User: How does a binder cover an exposed hydrophobic patch while also accommodating the charged residues around its rim? That is the problem at this site on PTS glucose transporter subunit IIA from Priestia.

The target sequence: MNDTTLESAFKLPFDGYIVPLEGVPDAVFSSKMMGDGFAIEPTNNTLVSPINGEVVSIFPTKHAIGLKTDQGLELLIHVGLETVNLNGKGFTCLIKEGEKVTQGTPLLKIDLNYIKENAKSLVTPIIFTNLSEHNQIQLLKTGYNEQGITNIIELVSKKQ

The starting 64-residue minibinder: QDEDFDPEETLRPFSRFFPRHFERLRRAGPDDLEALSEPELAVLRRFFGSRENIRRVVRVARAR

Folding the sequences together gives this model.
């Protein structure tokens, strides 16, 4: 796996406010129990693929989608917090499991107002689930950024 | 009862992305969720919601 290409191989999948994973108001994500990554609080209604690869899994509540890059790196996009409890309301899935995607391919339409009113938060963790234990994600940008930009994250070695 | 919750359909993507958690879930048994640690239960709640849904998923996982 080519660790030095994440800067160009990952595009921001929403417009919104980028935050470090440690700042997510949910201890399961902020403690990195699910893996390393970052989060975004979306300001637009369409989630697009950040990567070239394949849709591996779509949770039936549509609040979480799993992707695999062409290089074999796996990630989970978990839209909002406690959104499993919405039972699919506020989410429209635009893709099927097994479908190939490129950066920018629409994945979900989301109802920002519905999620904001009915779930804990819009903050959306993006978690890499199969990183080597010797690697971590370094966040290169924070604050408001536009969908489709690069240089968001970098894969780096842990200093142990 | 959560009428919209489908334990088979929810377990499938979960087991794909979290194989270690899936294996521990299979071992736990539906009547012994206390065998899972509190951090483990917290993860499961994010994908299955309620404790009752977790029990339903454990039954499906053990049948495989």

Model: It starts by laying phenylalanines over the target's M34, F59 and L76, while arginines pair with the target's D26, E74 and E97. Every structure and outcome here is computed, with no binding measurements behind it. Each step edits the parent sequence, meaning the best design so far.

User: Does D2→A with F47→V give the target a stronger partner?

Model: No, a weaker one is predicted, so the parent stays. Binder position 2, in a loop, has no lasting contact either way. On helix 3, F47 lies against the target's M34, F59, L76 and H78, whereas valine reaches only F59. That lost coverage is the likelier cause, though the swaps come together.

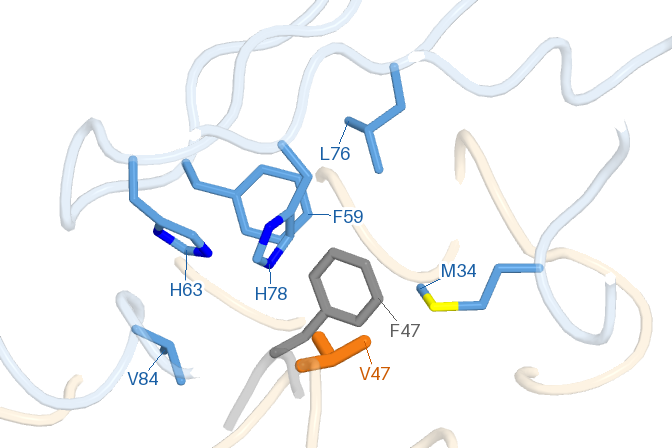
F47→V, with the old side chain gray, the new one orange and target residues, including M34, F59, L76 and H78, blue. In every panel, a dashed line is a polar contact in that particular model; the text counts only contacts that most of the models share.

User: What verdict would you give F47→L?

Model: Unfavourable; predicted binding goes down, and F47 stays. The leucine version cannot be placed reliably on the target, so its contacts are unknown. A branched side chain may be a poor substitute for the ring's reach across the hydrophobic patch.

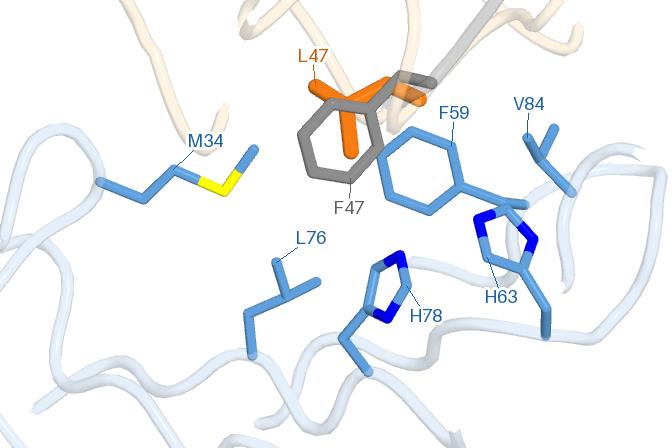
F47→L beside the target's M34, F59, L76 and H78.

User: Compared with the parent sequence, does R46→Y improve binding?

Model: No, modelled binding declines, and the swap is dropped. R46 on helix 3 forms a salt bridge with target D26 and touches V28. Tyrosine instead meets the target's F29, H78, L81 and E82, hydrogen bonding to the E82 backbone. Binder T10, F14 and F47 each lose some contact, suggesting that making room for the ring disturbs the fit elsewhere.

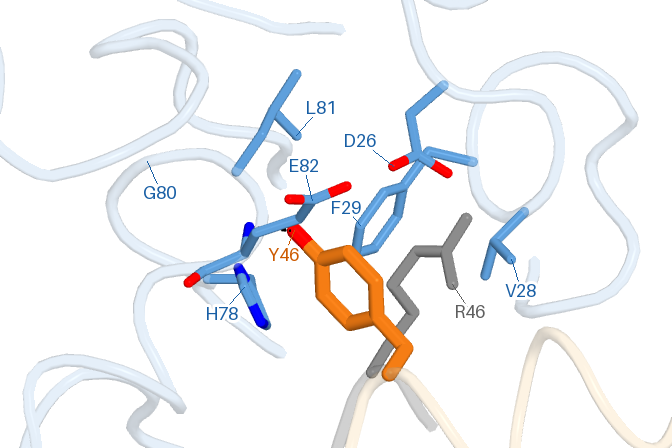
R46→Y among the target's D26, V28, F29, H78 and E82.

User: How's binding affected by R46→K?

Model: It isn't, really, in the prediction, so the parent stands. Lysine keeps the positive charge and the contacts with target D26 and V28. It adds a salt bridge to target E82, contact with F29 and a backbone hydrogen bond with H63, all without a clear benefit.

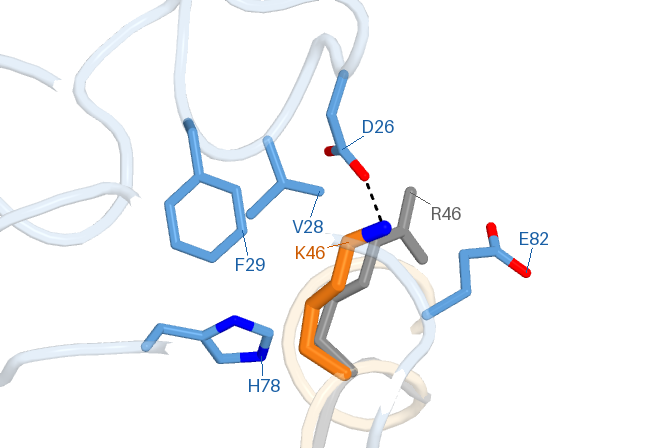
R46→K near the target's D26, V28, F29 and E82.

User: Do E9→I and A42→K make a better or a worse binder?

Model: A worse binder, as computed, and neither is kept. On helix 1, isoleucine rests on target P60 just as glutamate does. On helix 3, position 42 only grazes target V28 either way. Binder F14 loses target F59, while binder H21 and V43 gain target M34 and V28 respectively. These contacts don't explain the decline.

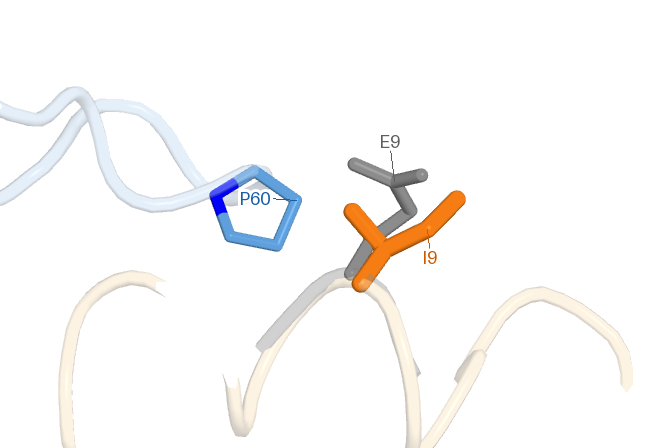
E9→I next to the target's P60.

User: Is this binder improved by R46→T?

Model: It appears so; predicted binding rises, and this becomes the parent sequence. Threonine gives up the salt bridge to target D26 and sits against the target's F29 and H78. Binder H21 gains target M34 and binder V43 gains target V28, while binder R16 moves away from the like charge of target K68. Binder F14 and F47 lose target F59 and H78 respectively. A compact side chain perhaps lets helix 3 settle more comfortably.

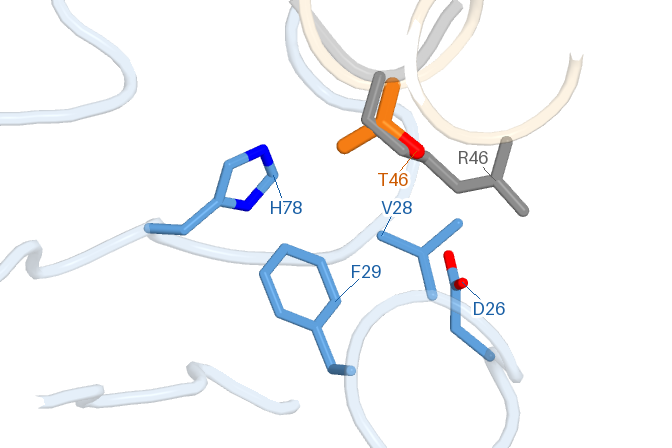
R46→T with the target's D26, V28, F29 and H78.

User: Does R12→H give the target a stronger partner?

Model: No, a weaker one is expected, so R12 remains. This helix 1 arginine forms a salt bridge with target E97, which the shorter, mostly neutral histidine hardly reaches. The charge pair probably matters here.

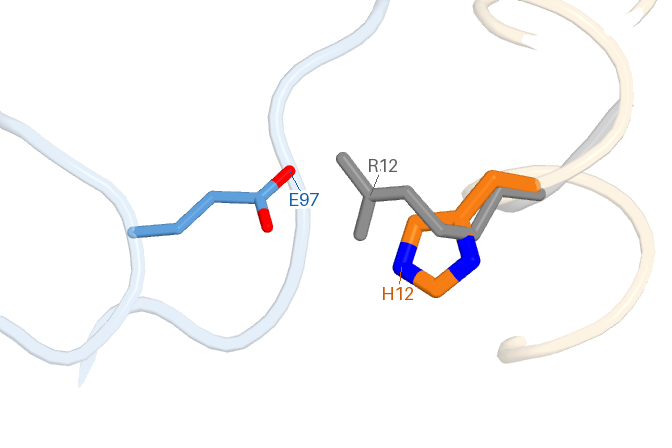
R12→H beside the target's E97.

User: What is the verdict on H21→F with T46→W?

Model: Unfavourable; predicted binding falls sharply, and both are discarded. On helix 2, phenylalanine adds target M33 to histidine's contact with M34. Tryptophan spreads beyond the target's F29 and H78 to V28, G80, L81 and E82, and hydrogen bonds to D26. Yet binder T10 loses target P60, and binder V43 loses target M33. As with tyrosine, bulk at position 46 may displace the binder, although H21→F could share the blame.

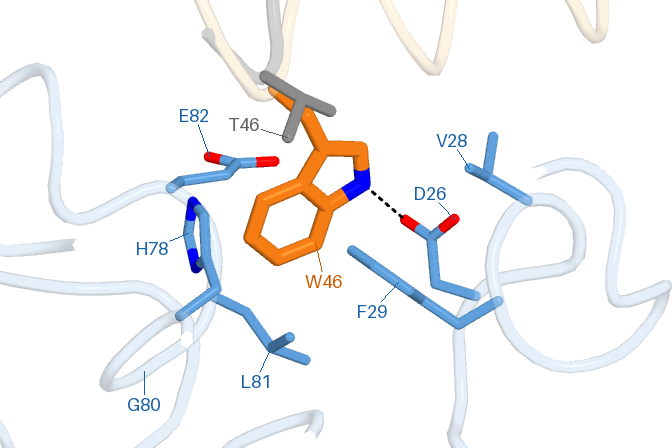
T46→W among the target's D26, V28, F29, H78 and E82.

User: Does the version with R45→M and F47→M improve on the parent sequence?

Model: No, computed binding is on a par, and the parent stays. On helix 3, R45 skims target V84, while M45 makes no stable contact. M47 keeps the target's M34 and F59 but loses L76. Flexible methionine may fit where branched residues struggle, though the accompanying swap could mask a cost.

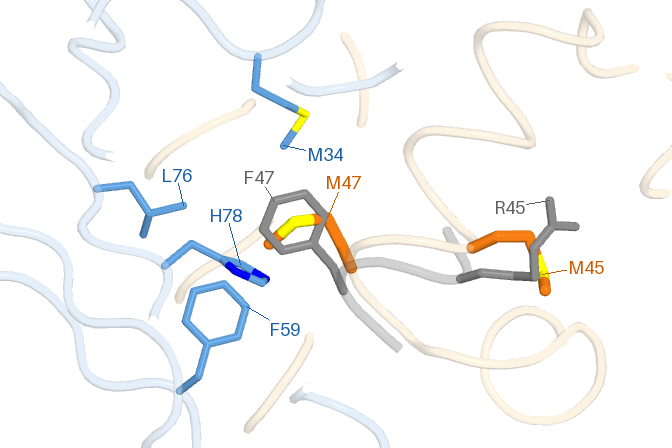
F47→M and R45→M, with the target's M34, F59, L76 and H78.

User: How's binding affected by P13→A with F18→W?

Model: Positively, in the prediction, and both enter the parent sequence. On helix 1, alanine retains proline's contact with target F59 and adds a backbone hydrogen bond with target S57. Removing proline also restores a backbone NH, which may relax the helix. In the following loop, tryptophan keeps the target's M34, L76 and T129, adds I127 and hydrogen bonds to the M34 backbone. Binder T10 and F14 gain target F59, and F14 also reaches target M34. This step alone cannot divide the credit.

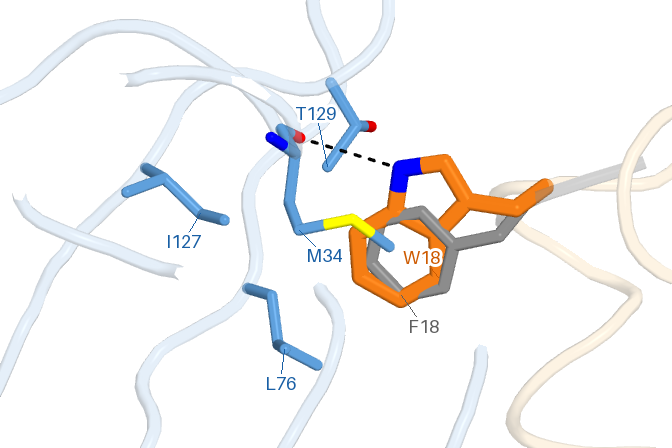
F18→W against the target's M34, L76, I127 and T129.

User: Do W18→L and F47→L make a better or a worse binder?

Model: A far worse binder is predicted, so neither is retained. L18 loses the hydrogen bond and the target's L76 and I127. L47 loses the target's F29, L76 and H78, all touched by F47 in this parent. Uncovering the hydrophobic centre from both positions plausibly explains the large drop.

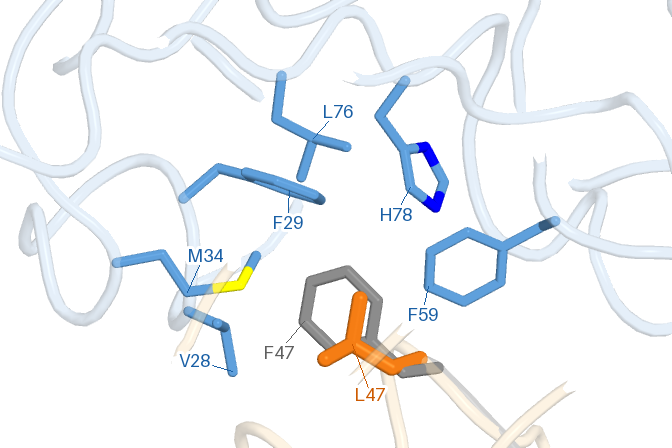
F47→L among the target's F29, M34, F59, L76 and H78.

User: Is the binder improved by F14→P with F17→I?

Model: It appears not; modelled binding worsens greatly, and the parent stands. On helix 1, F14 covers the target's M34 and F59, and F17 covers its V56, S57, G66, L76 and T129. The variant has no dependable bound arrangement. Proline may disrupt the helix and isoleucine may fit poorly, but their effects can't be separated.

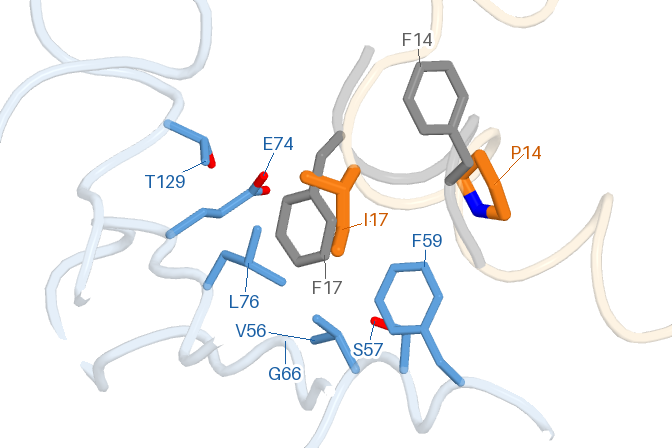
F17→I and F14→P near the target's V56, S57, F59, L76 and T129.

User: Does W18→F give the target a stronger partner?

Model: No, an equivalent one by prediction, so W18 stays. Phenylalanine keeps the target's M34, L76 and T129 while losing I127 and the hydrogen bond. Since this reversal costs little, P13→A probably supplies most of the earlier gain.

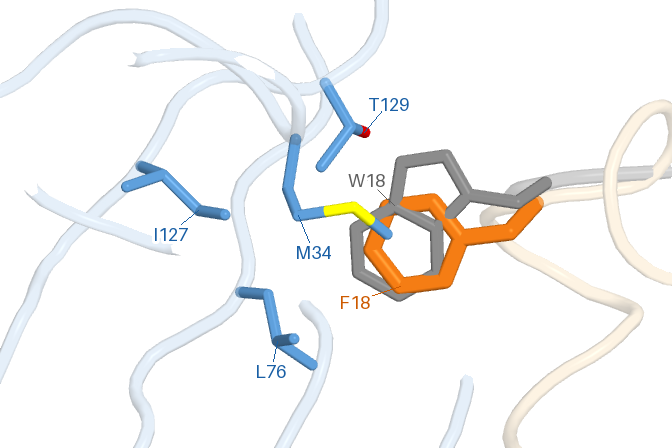
W18→F beside the target's M34, L76, I127 and T129.

User: What verdict would you give D6→K with F14→I?

Model: Unfavourable; computed binding drops steeply, and both are rejected. Binder loop position 6 touches target P60 with either charge. I14 keeps target F59 but loses M34. Binder T10 and F17 also lose some contact, and W18 loses its hydrogen bond. The F14 ring may support its neighbours, though the charge reversal could contribute too.

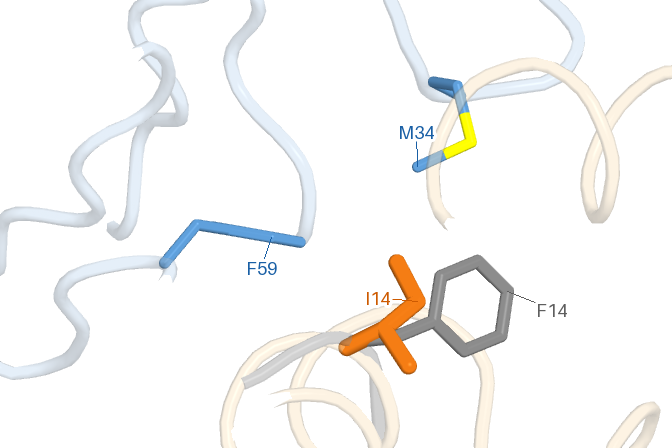
F14→I with the target's M34 and F59.

User: Compared with the parent sequence, does F17→M improve binding?

Model: Yes, predicted binding improves, and M17 is carried forward. It keeps the target's S57, G66, L76 and T129, and trades V56 for E74 and L75. An unbranched, flexible side chain may follow the surface of these strands better than a rigid ring.

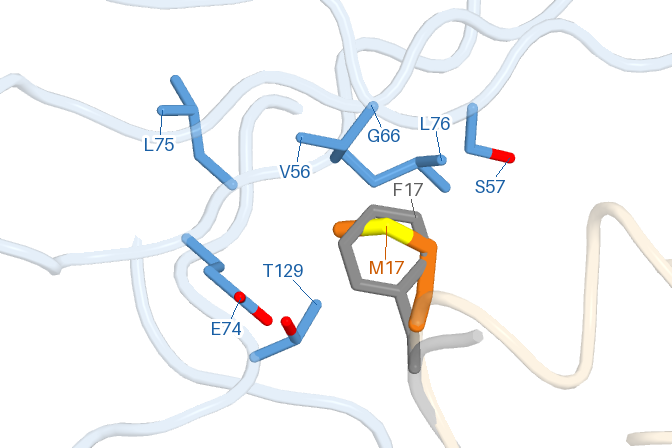
F17→M among the target's V56, S57, E74, L75 and L76.

User: With M17 in place, how's binding affected by W18→F?

Model: Hardly at all, as modelled, and the parent is unchanged. Phenylalanine loses the hydrogen bond but holds the target's M34, L76 and T129 and adds I127. Binder H21 gains target M34 as binder F14 loses it. Aromatic coverage again seems to matter more than the hydrogen bond.

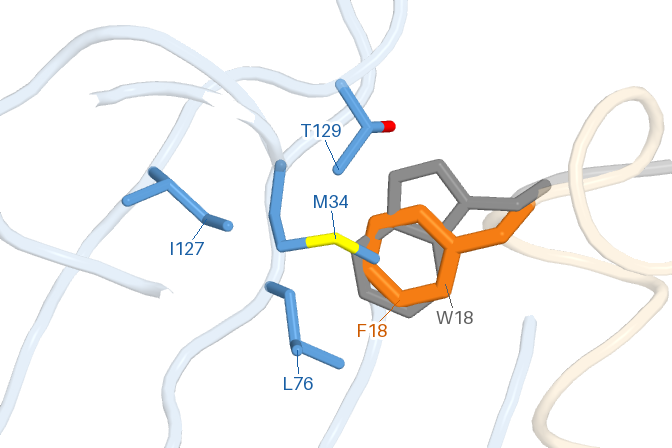
W18→F near the target's M34, L76, I127 and T129.

User: Does F48→A make a better or a worse binder?

Model: A worse binder is expected, so F48 stays. Either residue at this helix 3 position only brushes target V84, so direct contact doesn't explain it. Binder T10, T46 and F47 lose target F59, V28 and F29 respectively, suggesting that F48 helps hold the binder in shape.

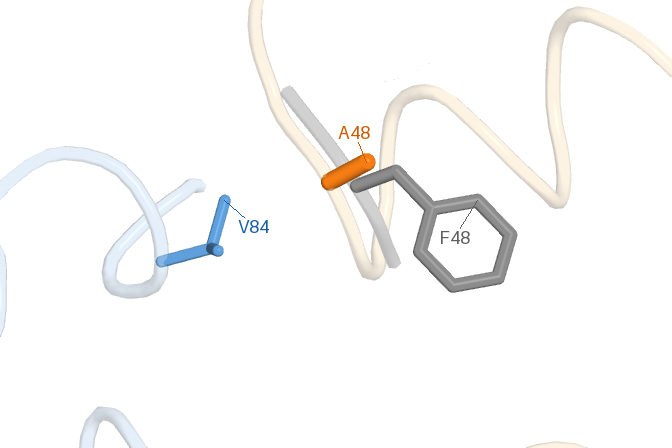
F48→A beside the target's V84.

User: Which design comes out best overall?

Model: The one carrying P13→A, F17→M, F18→W and R46→T. It is predicted to bind far better than the start, with a confidently modelled interface.

Its sequence: QDEDFDPEETLRAFSRMWPRHFERLRRAGPDDLEALSEPELAVLRTFFGSRENIRRVVRVARAR

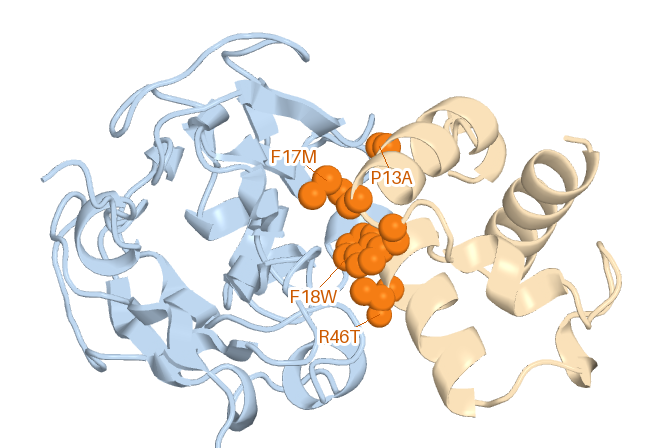
The final complex, with the target pale blue, the binder pale orange and side chains that differ from the start as orange spheres.

User: What does this target want from a binder?

Model: The predictions favour broad hydrophobic coverage of the target's M34, F59 and L76, supplied by binder F14, F47 and either tryptophan or phenylalanine at 18. Methionine may also serve at 47. Along the target's strands, they favour binder alanine over proline at 13 and flexible methionine at 17. At the rim, they favour compact threonine at binder position 46 and arginine at 12 to pair with target E97, with binder F48 kept as likely structural support.

They disfavour large aromatics at binder position 46, leucine at 47, histidine at 12 and alanine at 48. Valine at 47, proline or isoleucine at 14, isoleucine at 17 and leucine at 18 are also suspect, though seen only in paired swaps. Extra contacts from a bulky side chain appear not to pay when they loosen the fit elsewhere.